User: The target is a DUF2017 domain-containing protein from Streptosporangiales: MADQTNENGGMSTGFRSTSEGVSIHLDPGEVSILRSLAVQILGLIEPGATGDDPLERALGIGSPAAPSDPVLARLFPSAYGDDEEASAEFRRYTEATLRDAKRADATTLLETLAPGQLELTVEQGQAWLRAINDVRLALGVRLEVTEEVHEEIAEMPEDDPRYPAYVTYDWLTYLQDTLVRALW

The starting design is a 67-residue minibinder: SKEKFKLFKDPLLSNIKDEKYREIIKKVFSEFKSKGNYDLRPVFKELYRLFEGEIDELLQFYNIFSR

The two are predicted to dock like this:
């Protein structure tokens, strides 16, 4: 009775495990949302090392400074909390690799994204999980969401111009949850 | 590996200040270490289950340190 998941008006059931990875059904609107968000992540995250010193960039050594953009700060957080020196060294020697990895995950999502029944390998599913997490965190910063985002949506007027973005954030949280459970 | 185990745990504890979650993290890592299990995947799954959907830092640092 897997075909009965849409009898309540077409709501997607999220990711499910398969013998070779994971699967999901996506309608064209959901595809359009994911494509738009993944493209935005690619526009935001520069490839490689981003420091000011050309020799360091050629060697893959990035800036020790935390990003000033709050979205980028969320995507590339201080790895060692209040230990500023350890976090700065982490950024110098790892952030270029992390930037390239995040761009690769978003690219994998875009290259595999399709309407209908979508089948992903385990590795593709893991790339989707990381990309969805990046997109969701970026959107959460823009919306200034809190731990109570679900209650915030329930109390928000549907004609609030931010309402669609909050619903999208909640949907991405649902997708992430189902994907983690389907992968592990 | 043991190295990735520590590399995941230490940043996670450095960035999670809520005492409830800090105690959960310490307990889960101790239990897996005592069983000689250094695979981050079952550790992440157990933490995810116990955090009840509080996953932002978990997934972010798992992404960084499990690659």
């Amino acid at each position: 009775m897997a075909d009965q998941t849409n009898e309540n008006g077409g709501m997607s059931t999220g990711f499910r495990s398969t013998s070779e990875g994971v699967s999901i059904h996506l309608d064209p609107g959901e595809v359009s949302i994911l494509r738009s968000l993944a493209v935005q992540i690619l526009g935001l995250i520069e490839p490689g090392a981003t420091g000011d010193d050309p020799l360091e960039r050629a060697l893959g050594i990035g800036s020790p400074a935390a990003p000033s953009d709050p979205v980028l700060a969320r995507l590339f957080p201080s790895a060692y909390g209040d230990d500023e020196e350890a976090s700065a060294e982490f950024r110098r020697y790892t952030e270029a690799t992390l930037r390239d990895a995040k761009r690769a995950d978003a690219t994998t999502l875009l290259e595999t994204l399709a309407p209908g029944q979508l089948e992903l390998t385990v590795e593709q599913g893991q790339a989707w999980l990381r990309a969805i997490n990046d997109v969701r965190l970026a959107l959460g910063v823009r919306l200034e969401v809190t731990e109570e985002v679900h209650e915030e949506i329930a109390e928000m007027p549907e004609d609030d111009p931010r309402y669609p973005a909050y619903v999208t954030y909640d949907w991405l949280t649902y997708l992430q949850d189902t994907l983690v459970r389907a992968l592990w | 590996s043991k190295e990735k185990f520590k590399l995941f745990k230490d940043p996670l504890l450095s960035n999670i200040k809520d005492e409830k979650y800090r105690e959960i993290i310490k307990k889960v890592f101790s239990e897996f270490k005592s069983k000689g299990n250094y695979d981050l995947r079952p550790v992440f799954k157990e933490l995810y289950r116990l955090f009840e959907g509080e996953i932002d830092e978990l997934l972010q640092f798992y992404n960084i340190f499990s690659r």

Where do they meet?

Advisor: Binder helix 1 lies against the target loop carrying Tyr80, and helix 3 meets the target's C-terminal end, around Val180 and Trp184. Helix 4 crosses a mixed target surface of nonpolar Pro77, Phe90, Leu98 and Leu137 and charged Arg74, Arg130 and Arg136. All structures and binding outcomes here are predicted, not measured.

User: Call the best design so far the template. Would Leu59→Phe make the binder hold the target any differently?

Advisor: Yes, far more weakly, by prediction. Leu59, on binder helix 4, rests against the target's Gln176. With phenylalanine, no reliable binding pose emerges, perhaps because the larger, rigid ring does not fit there.

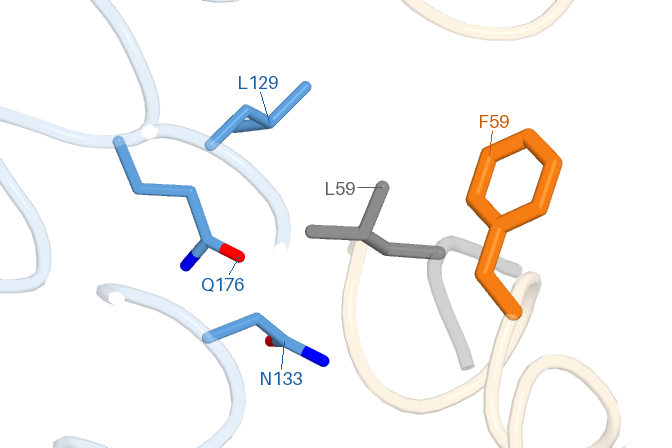
Leu59→Phe overlaid on the template's pose, with the old side chain gray, the new one orange, and target Leu129, Asn133 and Gln176 blue. Each close-up shows one of several predicted models, with close polar atoms joined by dashes; the text counts only contacts that most of the models share.

User: Any binding penalty from Gln60→Asn?

Advisor: Yes, a large predicted penalty. From helix 4, Gln60 hydrogen-bonds to target Asn133 and the backbone of Arg74 and Leu75, and touches Pro77. Asparagine keeps the amide but is one carbon shorter, and the variant cannot be placed with confidence. This template may depend on the extra reach.

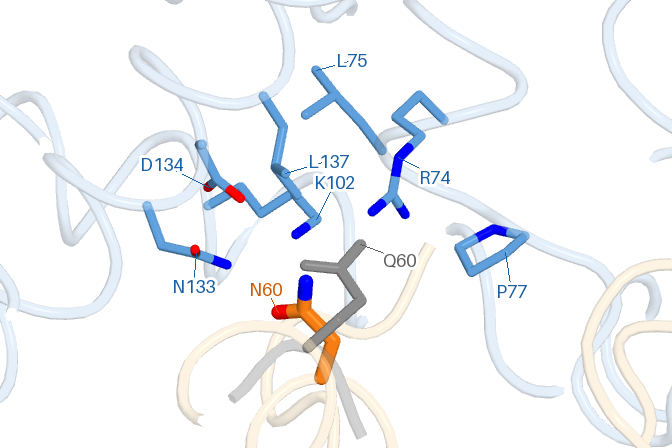
Gln60→Asn overlaid on the template's pose, near target Arg74, Leu75, Pro77 and Asn133.

User: Verdict on Glu54→Lys?

Advisor: Strongly detrimental in the prediction. Glu54 sits in a binder loop with no lasting target contact, and the variant has no dependable pose, so contacts do not explain the loss. A positive charge might be unwelcome near the target's Arg136.

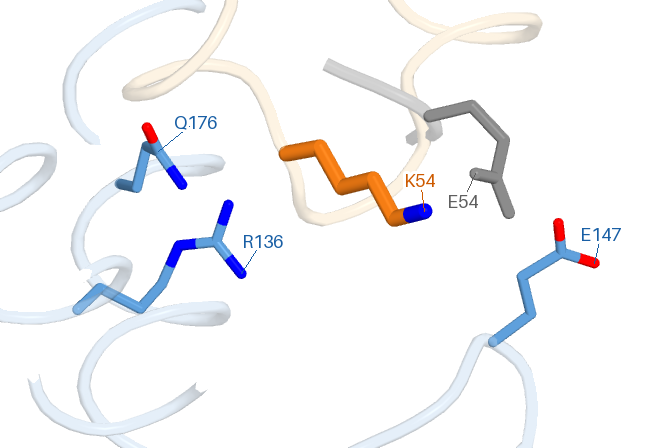
Glu54→Lys overlaid on the template's pose, with target Arg136, Glu147 and Gln176.

User: True or false: Ser14→Phe/Leu59→Arg strengthens binding.

Advisor: False; predicted binding gets much weaker. In the template, Ser14 on helix 1 touches target Tyr80, and Leu59 touches target Gln176. The variant finds no convincing pose. Either added bulk at 14 or charge at 59 could be responsible.

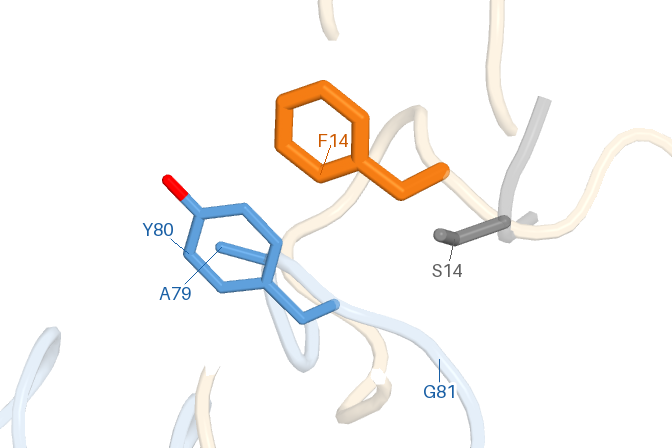
Ser14→Phe overlaid on the template's pose, beside target Ala79, Tyr80 and Gly81.

User: What's Asp10→Lys/Glu46→Val/Arg49→Glu likely to do to binding?

Advisor: It is expected to enhance it greatly, and this variant becomes the template. None of the old residues has a steady target contact. Now Lys10 on helix 1 leans on target Tyr80, while Glu49 on helix 3 forms a salt bridge with target Arg181 and touches Trp184. The binder's Val46 stays off the interface.

Elsewhere, binder Arg41 gains hydrogen bonds to the target's terminal backbone, while binder Gln60 loses two of its own. This step cannot apportion credit among the three mutations.

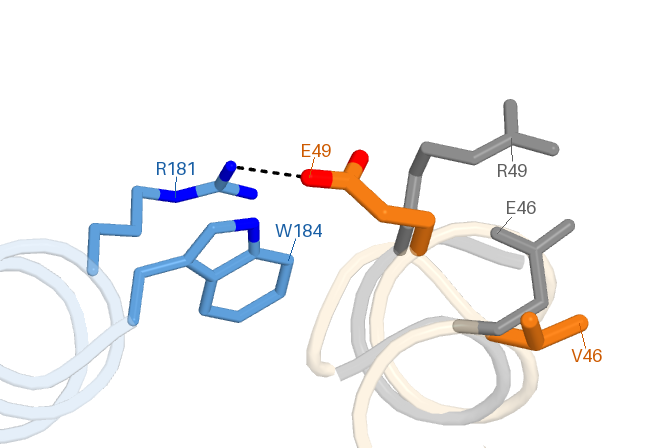
Arg49→Glu and Glu46→Val, with target Arg181 and Trp184.

User: How does Pro11→Val/Tyr48→Val/Asn63→Thr stack up against the template?

Advisor: Far behind it on predicted binding. Val11 keeps proline's contact with target Tyr80 and adds Ala79. On helix 3, Val48 still touches target Val180 but loses tyrosine's hydrogen bond to Asp177 and its contact with Trp184. On helix 4, Thr63 stays against target Arg130 without asparagine's hydrogen bond to Asn133. The salt bridge to target Arg181 also goes. These polar losses plausibly matter, though no single mutation can be blamed.

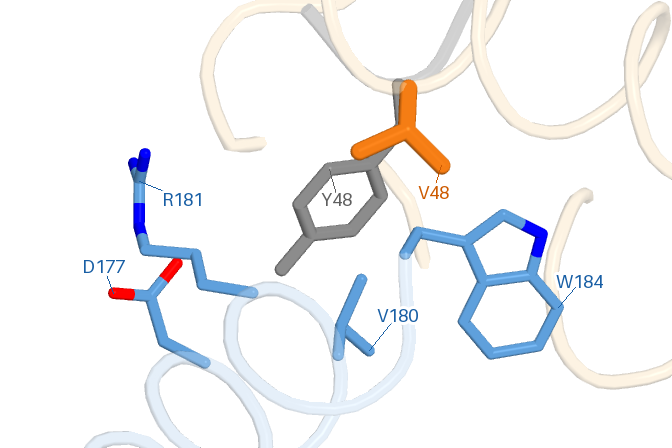
Tyr48→Val, with target Asp177, Val180, Arg181 and Trp184.

User: Would Lys10→Asp/Glu49→Lys leave binding any different from the template's?

Advisor: No, essentially no different as modelled, so the template stays. Asp10 only grazes target Tyr80, and Lys49 gives up the contacts with target Arg181 and Trp184. Apparently neither the binder's Lys10 nor that salt bridge is essential. The earlier gain may owe something to Val46 or to removing Arg49, but the contacts do not settle it.

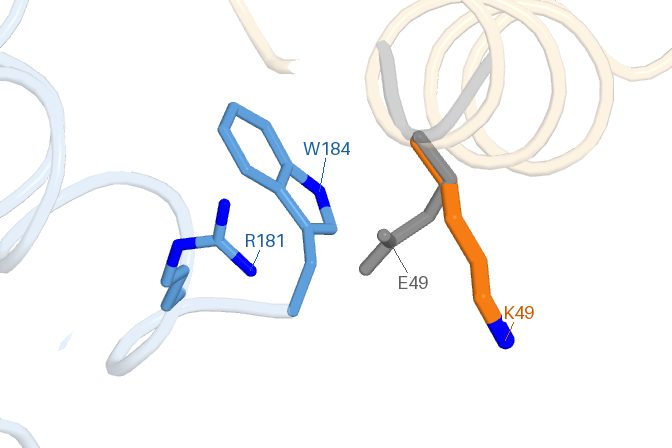
Glu49→Lys, with target Arg181 and Trp184.

User: Any binding penalty from Pro11→Ala?

Advisor: None; it's a predicted bonus, and Ala11 joins the template. Proline rests on target Tyr80, whereas alanine only brushes Ala79 and Tyr80, so added contact is not the explanation. Alanine may suit helix 1 better, since it restores the backbone NH that proline lacks.

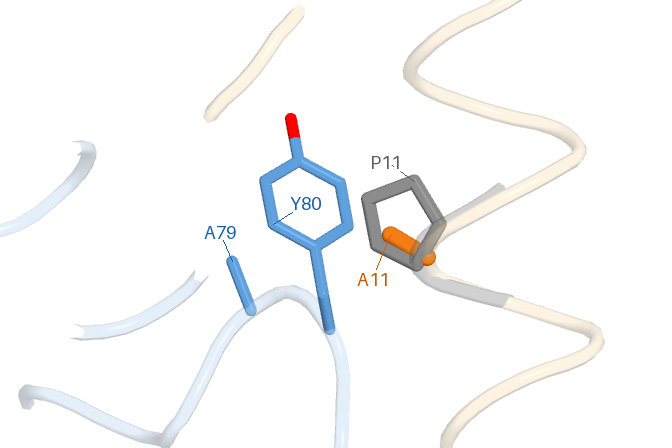
Pro11→Ala, beside target Ala79 and Tyr80.

User: Verdict on Gln60→Asn in this template?

Advisor: Neutral, by prediction, and Gln60 stays. Here glutamine hydrogen-bonds to both the backbone and side chain of target Arg74 and touches Pro77 and Leu137. Asparagine keeps the backbone bond and the Leu137 contact, and bonds to target Asn133. The same mutation is very costly in the starting design, so the intervening mutations seem to make the shorter side chain tolerable.

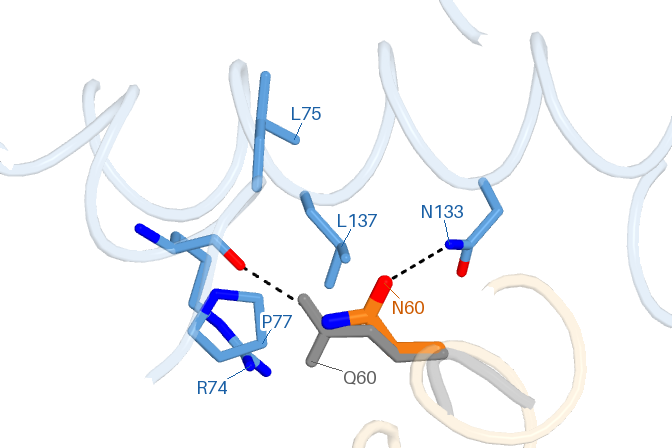
Gln60→Asn, among target Arg74, Pro77, Asn133 and Leu137.

User: True or false: Arg41→Lys strengthens binding.

Advisor: False; computed binding is essentially unchanged. Arg41, on helix 3, hydrogen-bonds to the backbone of target Leu183 and lies against Trp184. Lysine loses that packing but keeps the bond, suggesting that either long, positive side chain can serve.

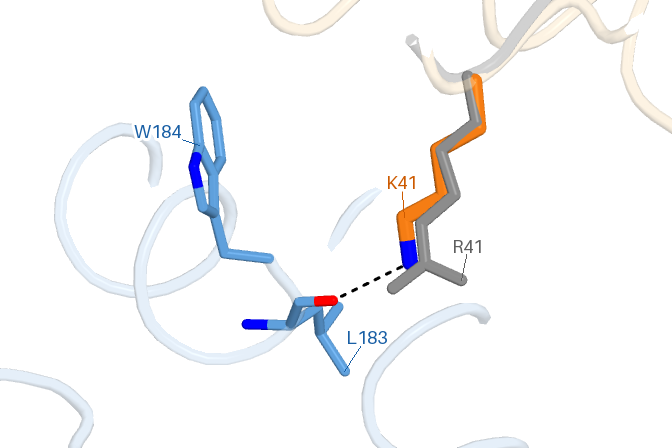
Arg41→Lys, with target Leu183 and Trp184.

User: What's Ser34→Gly/Arg41→Lys likely to do?

Advisor: Likely nothing, according to the prediction, and neither mutation is kept. Position 34, on binder helix 2, has no persistent target contact as serine or glycine. Lys41 this time retains both of arginine's contacts, with target Leu183 and Trp184, which again suggests the two are interchangeable.

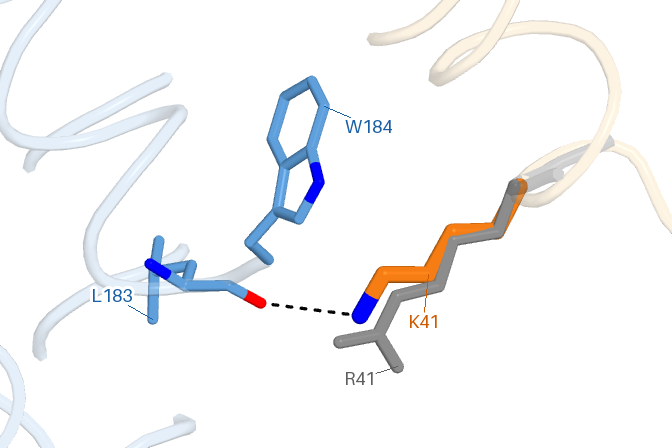
Arg41→Lys in the double mutant, beside target Leu183 and Trp184.

User: How does Leu7→Phe/Tyr48→Leu compare with the template?

Advisor: Far behind it on modelled binding. On helix 1, Phe7 settles against target Tyr80, which leucine hardly reaches. Leu48 touches target Val180 and Trp184 but cannot make tyrosine's hydrogen bond to Asp177, and binder Arg41 loses its bond to target Leu183. Both variants lacking Tyr48 fare badly, which points to its ring and hydroxyl, although each carries other mutations.

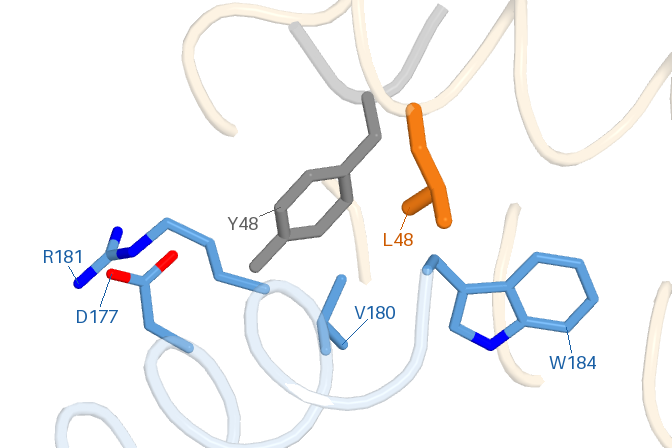
Tyr48→Leu, with target Asp177, Val180, Arg181 and Trp184.

User: Would Lys10→Arg change how well the binder holds on?

Advisor: No, predicted binding is about the same, and Lys10 stays. Arginine keeps the contact with target Tyr80 and adds a salt bridge to Asp83. If that pair is exposed, competition from water could explain why it brings so little.

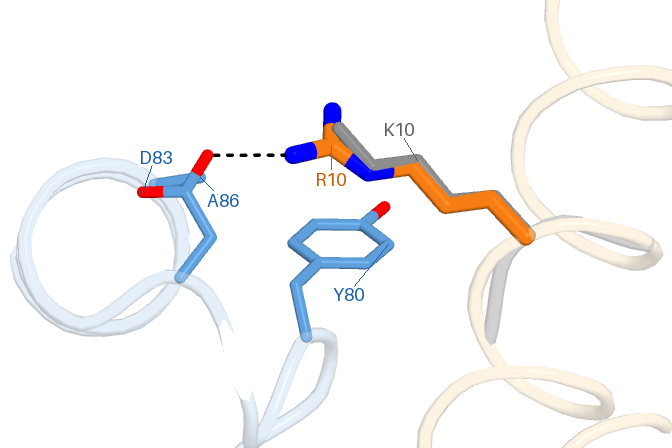
Lys10→Arg, with target Tyr80, Asp83 and Ala86.

User: Any binding penalty from Glu49→Asp/Asn63→Leu?

Advisor: None; the prediction shows a gain, and both mutations enter the template. Asp49 preserves the salt bridge to target Arg181. Asn63 touches target Arg130 and hydrogen-bonds to Asn133; leucine trades that bond for broader packing against Leu129, Arg130 and Asn133. Binder Arg41 also gains a backbone hydrogen bond to target Trp184, while binder Leu59 loses touch with target Asn133. Nonpolar packing at 63 is a plausible cause, but neither mutation is tested alone.

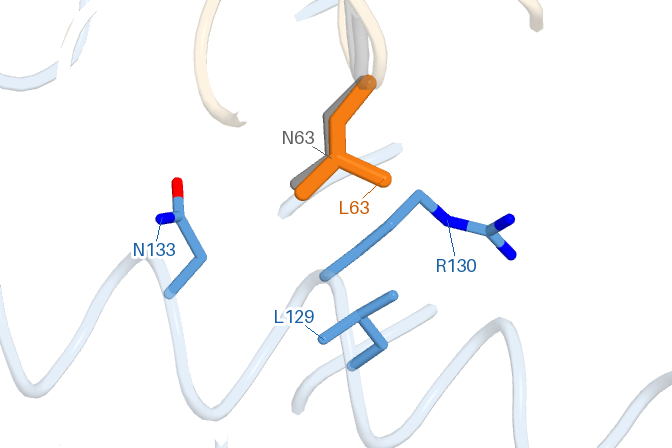
Asn63→Leu, against target Leu129, Arg130 and Asn133.

User: Verdict on Asp56→Val/Arg67→Leu?

Advisor: Highly detrimental, as computed. Asp56, on helix 4, pairs with target Arg136 and touches Leu137, while valine only skims them. Arg67, at the binder's end, pairs with target Asp105, despite lying near the target's positive Lys102 and Arg130. Leucine removes that repulsion and contacts target Ala101 and Arg130, but forfeits the pairing. Losing either salt bridge, or both, may explain the drop.

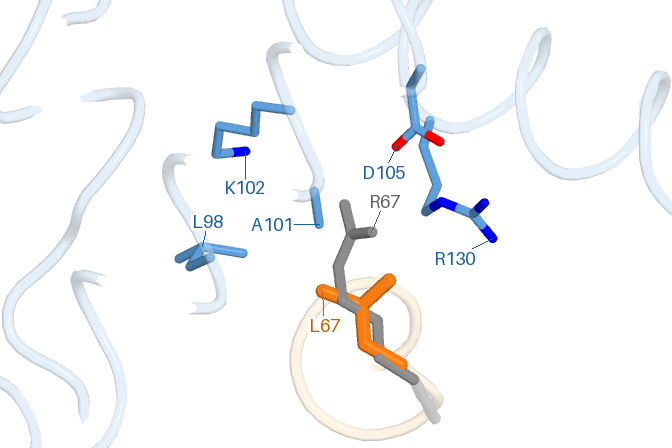
Arg67→Leu, with target Ala101, Lys102, Asp105 and Arg130.

User: True or false: Lys10→Leu strengthens binding.

Advisor: False; expected binding is essentially unchanged, and the template stands. Leucine lies against target Tyr80 as lysine does, so a positive charge seems unnecessary here.

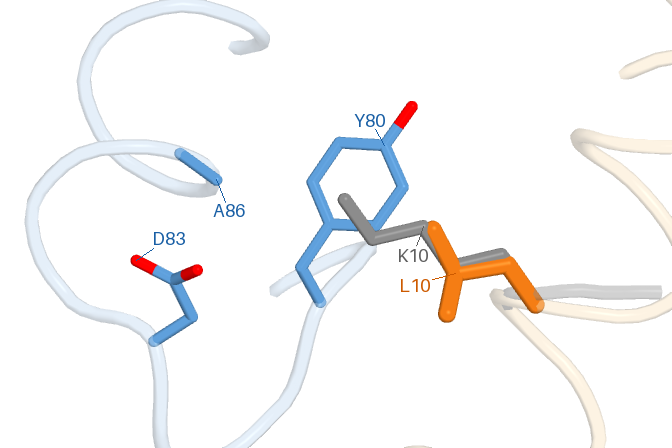
Lys10→Leu, with target Tyr80, Asp83 and Ala86.

User: Which design comes out best overall?

Advisor: The one carrying Asp10→Lys/Pro11→Ala/Glu46→Val/Arg49→Asp/Asn63→Leu relative to the start. It is predicted to bind far better than the starting design, with a confidently modelled interface.

Its sequence is: SKEKFKLFKKALLSNIKDEKYREIIKKVFSEFKSKGNYDLRPVFKVLYDLFEGEIDELLQFYLIFSR

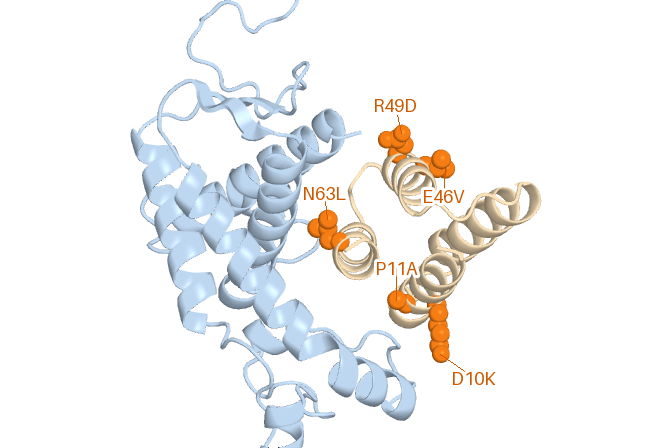
The whole final complex, with the target pale blue, the binder pale orange, and side chains that differ from the start as orange spheres.

User: So what does this target want from a binder?

Advisor: The predictions favor a largely nonpolar face on helix 4. Binder Leu59 and Leu63 sit around target Leu129, while binder Phe61, Ile64 and Phe65 cover target Pro77, Leu98 and Phe90. Charged partners flank that face: an acid at 56 for target Arg136 and arginine at 67 for target Asp105, though these are only tested together. An amide at 60 meets the backbone of target Arg74, with glutamine the safer choice across templates.

On helix 3, they favor tyrosine at 48 for target Asp177 and Val180, and arginine or lysine at 41 for the target's terminal backbone. Binder Phe44 and Lys45, with Tyr62 from helix 4, surround target Trp184. On helix 1, Ser14 and Asn15 hold the target's Tyr80 loop, and alanine is preferred to proline at 11. Positions 10 and 49 tolerate either charge in the improved templates, so a salt bridge there is no assurance of a gain.

The predictions argue against phenylalanine at 59 and lysine at 54, at least in the starting design. Less directly, they disfavor combining bulk at 14 with arginine at 59, putting an aliphatic residue at 48, or stripping the charges from 56 and 67.